The target was subunit IIB of a PTS sugar transporter from Photobacterium. Its binding site was a patch of helices and neighbouring loops.

Target sequence: MKKILLCCSAGMSTSMLVKKMQQTAERQGITCLIEAHAVTNFNELIQEFDVCLLGPQVRFQQEELQKIADSYNKTVAPIPPQMYGMMKGDETLALALSLLPATA

The starting design was a minibinder of 83 residues: SAARAVRRLERKNKEFFKAFDAFDADPSDARLQRLIDIHREYKALLDRVLARGEGTDEQREFLISAGDLHASLVKQAIAFIRQ

Co-folded model of the target and the binder:
Amino acid sequence: MKKILLCCSAGMSTSMLVKKMQQTAERQGITCLIEAHAVTNFNELIQEFDVCLLGPQVRFQQEELQKIADSYNKTVAPIPPQMYGMMKGDETLALALSLLPATA
Amino acid sequence: SAARAVRRLERKNKEFFKAFDAFDADPSDARLQRLIDIHREYKALLDRVLARGEGTDEQREFLISAGDLHASLVKQAIAFIRQ
Repeated sequence: MKKILLCCSAGMSTSMLVKKMQQTAERQGITCLIEAHAVTNFNELIQEFDVCLLGPQVRFQQEELQKIADSYNKTVAPIPPQMYGMMKGDETLALALSLLPATA
Repeated sequence: SAARAVRRLERKNKEFFKAFDAFDADPSDARLQRLIDIHREYKALLDRVLARGEGTDEQREFLISAGDLHASLVKQAIAFIRQ
């Protein structure tokens, strides 16, 4: 099961985006777990998730968080501000899936 | 009309992100000022929409969230230029 982490500064916008991503996954028959969490919990959570997307509000932390994620061979990528701000659930899910490790 | 005001906010939201992409690609004072101007115009229109109770609950929720994101990104842009 694919596990997608969104790290953000918490708020209504992130919950709305997660909901739209979940709706897209259901329509496409994709089994995945999508959760939004405060960036302060990143170290514990990245071990449990397959990929991390960063909300634009915390995008300045991307380089530091990626260094941590490198220890687990996992990717931390910022969500483009337009994608996040326009609640593009389809595109955001596609971005997350494209960043998963290449495994059979 | 109420529908027209909501559509204007949605267009301003798009406009903000296009301007932000331009700032992010090549930061400058002019591009920062453009972000600030759009943000002010959006907030003024949003305040009027909220005061009149225009739009659905879902539309207002989205438009408020978008405005909060604009403010956050403007703060980041200011900090970047002043570093």

On the target, M16, R59, P81, Q82, Y84, G85 and M86 lay in helices, and S13, P56, Q57, V58 and M87 in loops. The binder faced them with helices 1 and 3. Each trial edited the best design so far, called the template. All structures and changes in binding were computed, and none was checked by measurement.

Trial 1 made the edit F17→V in helix 1, where the phenylalanine rested against target P81, Q82, G85 and M86. The variant was predicted to underperform the template and was set aside. It could not be placed reliably on the target, but valine may have been too short to fill this patch.

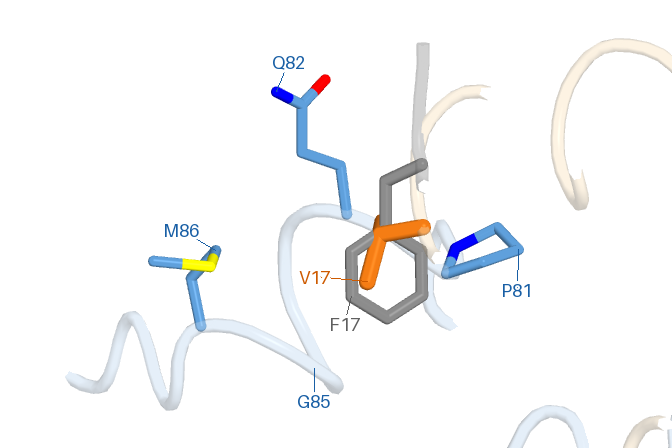
F17→V with target P81, Q82, G85 and M86, showing the old side chain in gray, the new in orange and the target's residues in blue. Only one of the repeated predictions is pictured each time, with dashes for its possible hydrogen bonds; the text counts only contacts that most of the models share.

Trial 2 examined K14→F, replacing a helix 1 lysine that lay against target M86. Predicted binding was diminished, so the lysine stayed. No dependable pose emerged, leaving no contacts to explain the result.

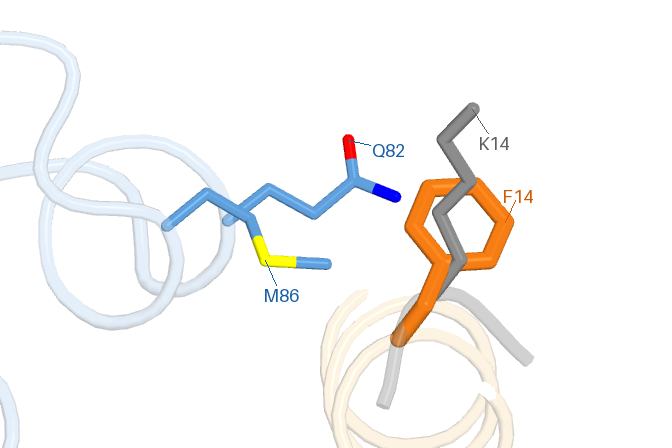
K14→F beside target Q82 and M86.

Trial 3 combined D24→R in helix 1 with E61→M in helix 3. The aspartate had formed a salt bridge with target R59, and the glutamate had touched target M12 and M16. The pair brought a loss in predicted affinity and was dropped. The binder's placement was uncertain. Two facing arginines would probably repel, but neither edit could be blamed alone.

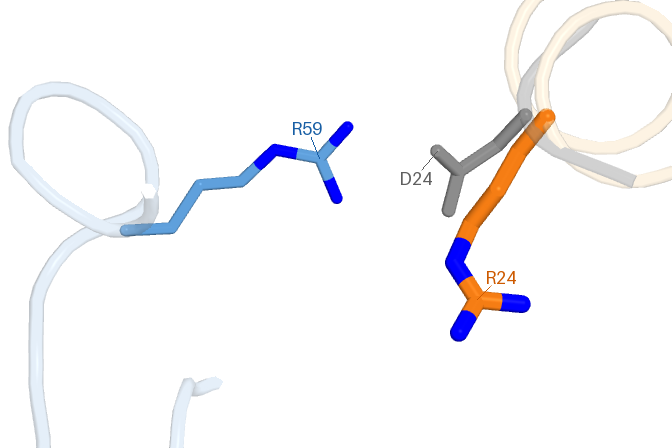
D24→R near target R59, with the variant laid onto the template's pose.

Trial 4 made F17→L, at the phenylalanine touching target P81, Q82, G85 and M86. The variant was predicted to outperform the template by far, and took its place. Leucine kept the same partners. Binder N13 gained a hydrogen bond to the backbone of target G85, while binder S65 lost its bond to target S13. Longer than valine but less bulky than phenylalanine, leucine plausibly filled the patch while letting the helix settle.

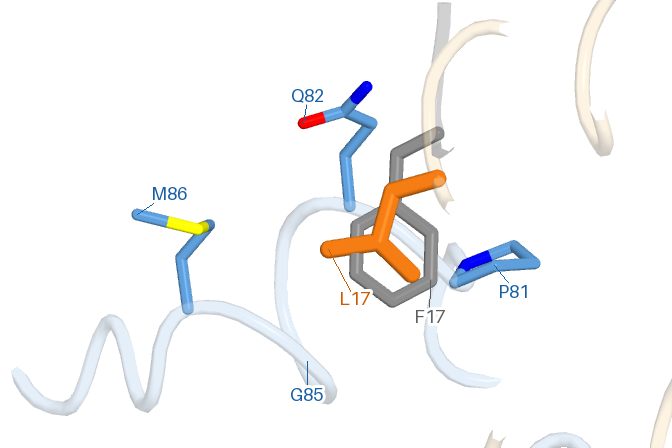
F17→L among target P81, Q82, G85 and M86.

Trial 5 examined S65→F in helix 3, where the serine now only grazed target S13, M16 and M87. Modelled binding was enhanced, and the edit entered the template. The ring lay against target Y84 and M87, probably burying nonpolar surface that a small, polar serine could not cover.

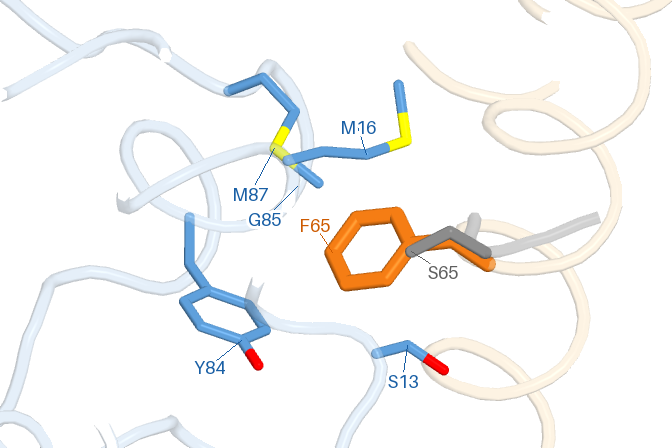
S65→F with target S13, M16, Y84, G85 and M87.

Trial 6 made the reversal L17→F, in a template whose leucine touched target Q82, G85 and M86. Predicted affinity fell, and leucine was retained. The ring met target P81, Q82 and G85 but not M86, and binder F65 picked up target G85. Leucine had now beaten phenylalanine in two backgrounds, suggesting that fit mattered more here than bulk.

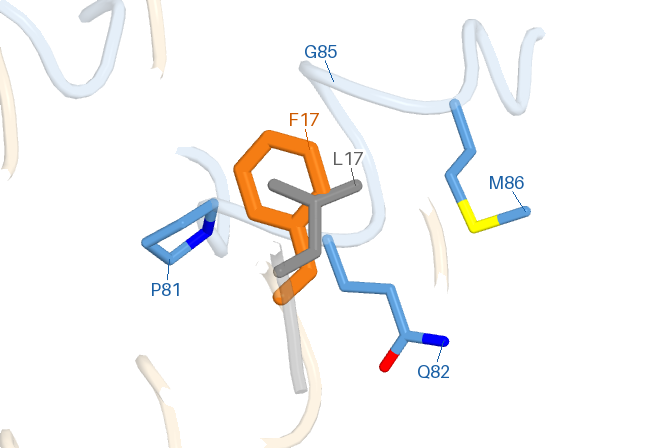
L17→F beside target P81, Q82, G85 and M86.

Trial 7 paired K18→D with F20→Q in helix 1. The lysine had brushed target Q82, and the phenylalanine had leaned on target R59 and P81. The variant outperformed the template in the prediction, and both edits were carried forward. Binder D18 formed a hydrogen bond with target Q82, while binder Q20 retained contact with target P81 alone. The new bond may have helped, as may removing a ring from beside the charged arginine, but the trial did not separate the two.

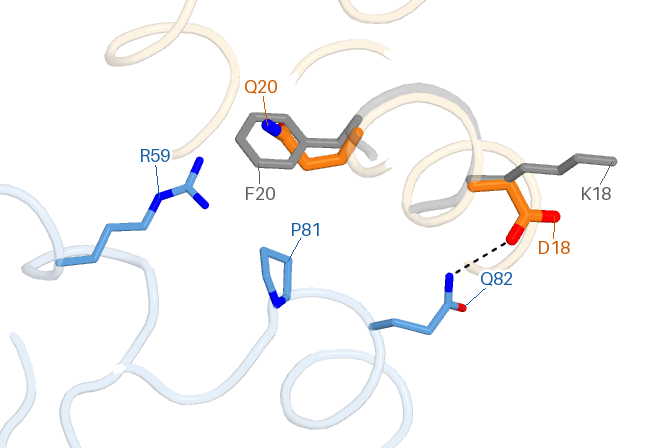
K18→D and F20→Q with target R59, P81 and Q82.

Trial 8 examined E61→L, at the helix 3 glutamate resting on target M16. Computed binding was essentially unaffected, and the template stood. Leucine found no lasting partner on the target, so its added hydrophobic surface probably went unused.

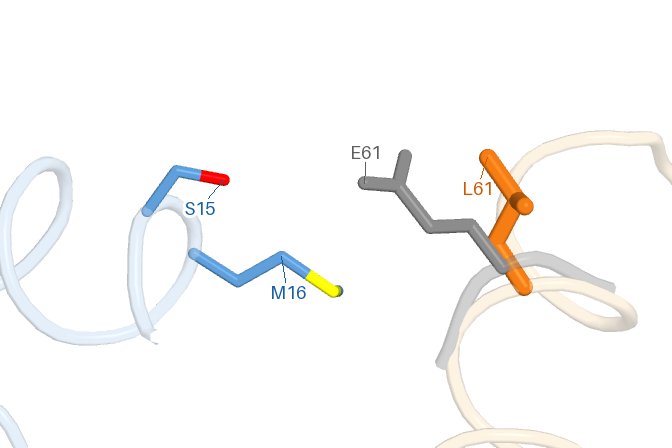
E61→L near target S15 and M16.

Trial 9 made D18→N, at the aspartate hydrogen-bonded to target Q82. Predicted affinity stayed about level, and aspartate was kept. Asparagine bonded to the same glutamine. The two side chains share a similar shape and both accept hydrogen bonds, so the negative charge appeared dispensable here.

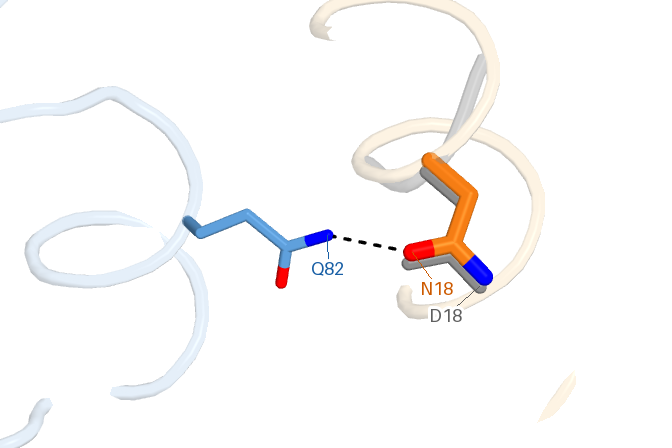
D18→N beside target Q82.

Trial 10 introduced F65→L, replacing the ring that covered target Y84, G85 and M87. The variant was predicted to roughly match the template, which remained unchanged. Leucine lay against target S13 and M16 instead, so one set of contacts may have compensated for the other.

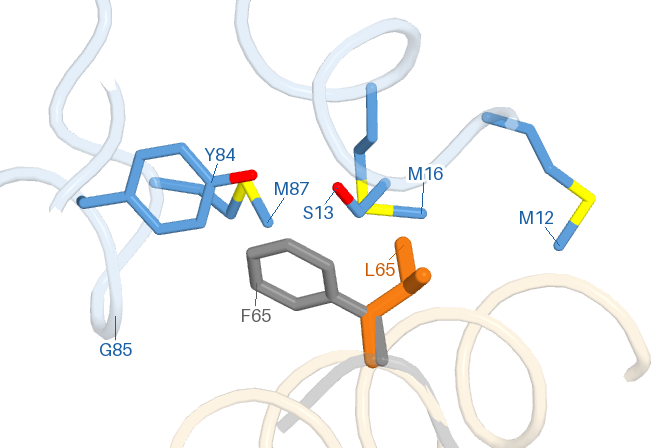
F65→L with target M12, S13, M16, Y84, G85 and M87.

Trial 11 examined D68→M, at a helix 3 aspartate with no consistent target contact. Predicted binding was about the same, and the edit was not adopted. Even the long methionine only skimmed target M12, suggesting that this position lay at the rim of the interface.

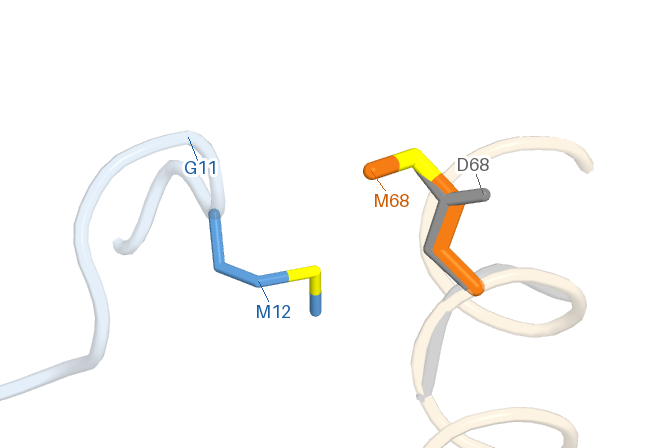
D68→M near target G11 and M12.

Trial 12 combined L17→H in helix 1 with L69→T in helix 3. The first leucine had touched target P81, Q82, G85 and M86, and the second target P56, Q57 and Y84. The result was a large loss in predicted affinity, and both leucines stayed. No trustworthy pose was obtained. More polar side chains probably disrupted hydrophobic packing, although each edit's share was unknown.

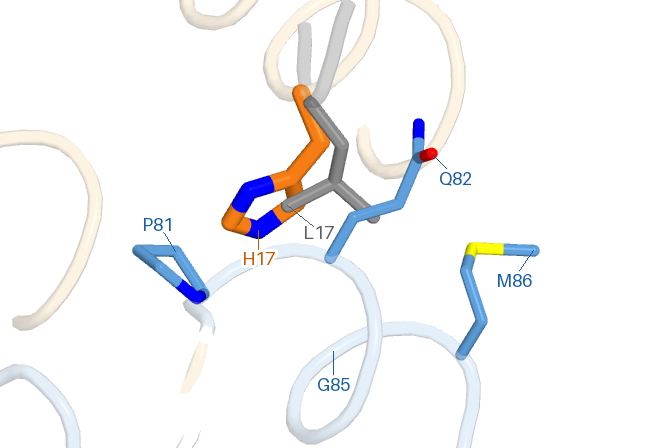
L17→H with target P81, Q82, G85 and M86.

Trial 13 made D24→I, at the aspartate salt-bridged to target R59. The variant was predicted to fall far below the template and was discarded. Isoleucine touched target R59 and P81, while binder L73 reached target P56 and binder Q76 reached target F60. These added contacts apparently could not make up for leaving the arginine without its negative partner.

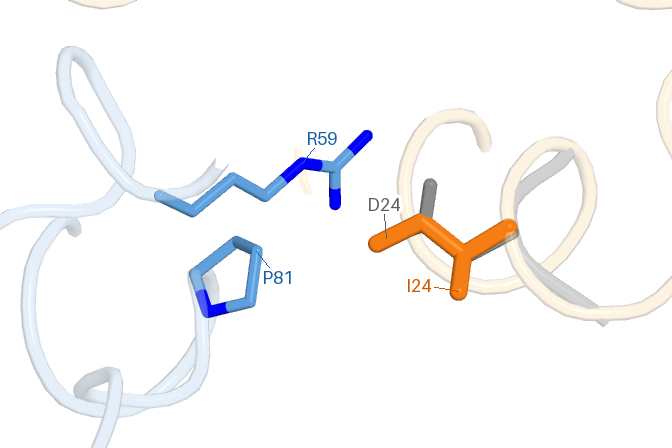
D24→I beside target R59 and P81.

Trial 14 examined D24→N, exchanging the same partner of target R59 for its neutral amide. Modelled binding was diminished, and aspartate remained. Asparagine only grazed target P81. Binder L69 lost contact with target P56, binder S72 with target Q57, and binder Q76 lost its hydrogen bond to target R59. Binder L73 and F80 gained target P56 and F60, respectively. Charge seemed to matter here as it had not at binder position 18, perhaps because the salt bridge also held helix 3 in register.

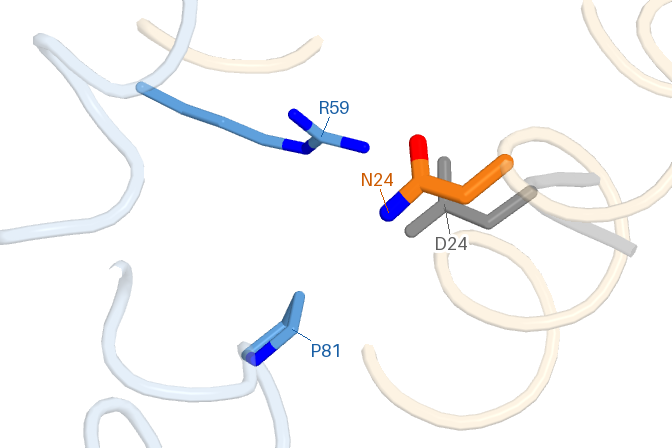
D24→N near target R59 and P81.

Trial 15 made D18→P, replacing the helix 1 aspartate that bonded to target Q82. Predicted affinity dropped sharply, and the template was kept. Proline made only glancing contact with that glutamine, and binder D21 lost its hydrogen bond to it as well. Proline lacks the backbone amide hydrogen that helical bonding requires, so it probably distorted this stretch of the helix.

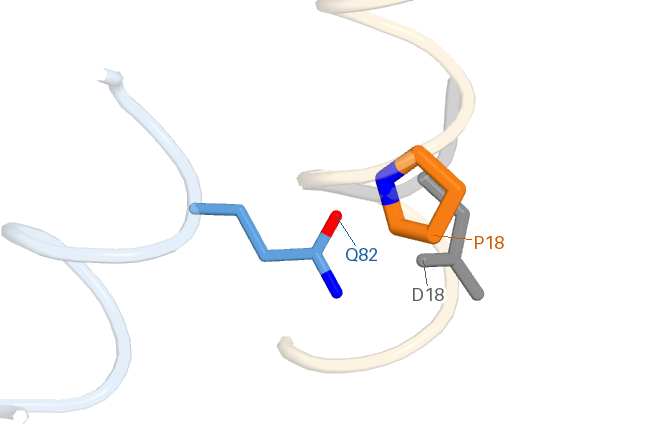
D18→P beside target Q82.

Trial 16 paired R7→A in helix 1 with F65→M in helix 3. The arginine had made no persistent target contact, while the phenylalanine had covered target Y84, G85 and M87. In the prediction the variant about matched the template, and neither edit was kept. Alanine stayed clear of the target, and methionine touched target S13, Y84 and M87. Binder L73 gained target P81, while binder Q76 lost its bond to the backbone of target Q57. Like leucine, methionine seemed an adequate hydrophobic substitute for the ring, though it was not tested alone.

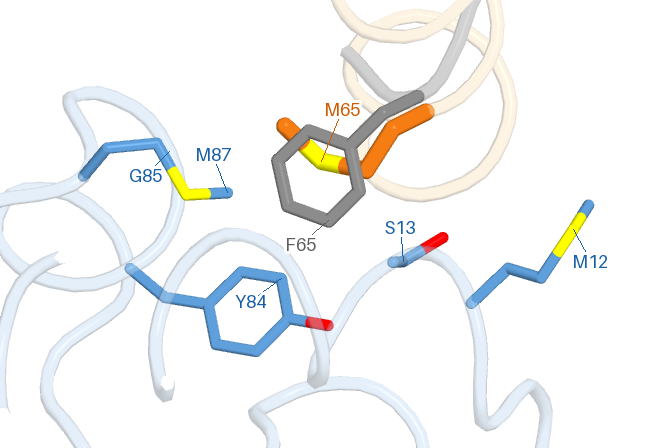
F65→M with target M12, S13, Y84, G85 and M87.

The best design overall was the template from trial 7, which carried F17→L, K18→D, F20→Q and S65→F. It was predicted to bind far better than the start, and its interface was modelled with confidence.

Final sequence: SAARAVRRLERKNKEFLDAQDAFDADPSDARLQRLIDIHREYKALLDRVLARGEGTDEQREFLIFAGDLHASLVKQAIAFIRQ

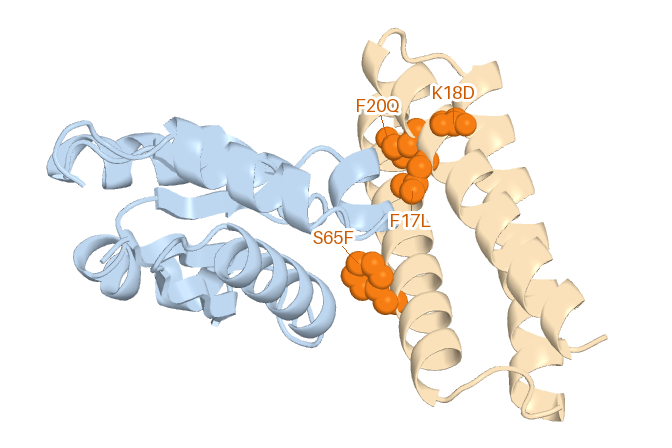
The final complex, with the target in pale blue, the binder in pale orange and the side chains that differ from the start as orange spheres.

On binder helix 1, the predictions favored leucine at position 17, against target P81, Q82, G85 and M86, and a negatively charged aspartate at 24, opposite target R59. Binder position 18 accepted aspartate or asparagine as a hydrogen-bond partner for target Q82, in designs that also had glutamine at 20. Binder N13 and D21 added hydrogen bonds but were never varied.

On helix 3, the predictions favored a sizeable hydrophobic side chain at position 65, with phenylalanine, leucine and methionine performing similarly. Binder F62 covered target M16 and M87, while binder L69, S72 and Q76 lined the target loop around Q57, though none was edited alone. Extra hydrophobicity at binder positions 61 and 68 brought no predicted benefit. The choices to avoid in the binder were valine or phenylalanine at 17, phenylalanine at 14, proline at 18, polar replacements at 17 and 69 together, and loss of the negative charge at 24.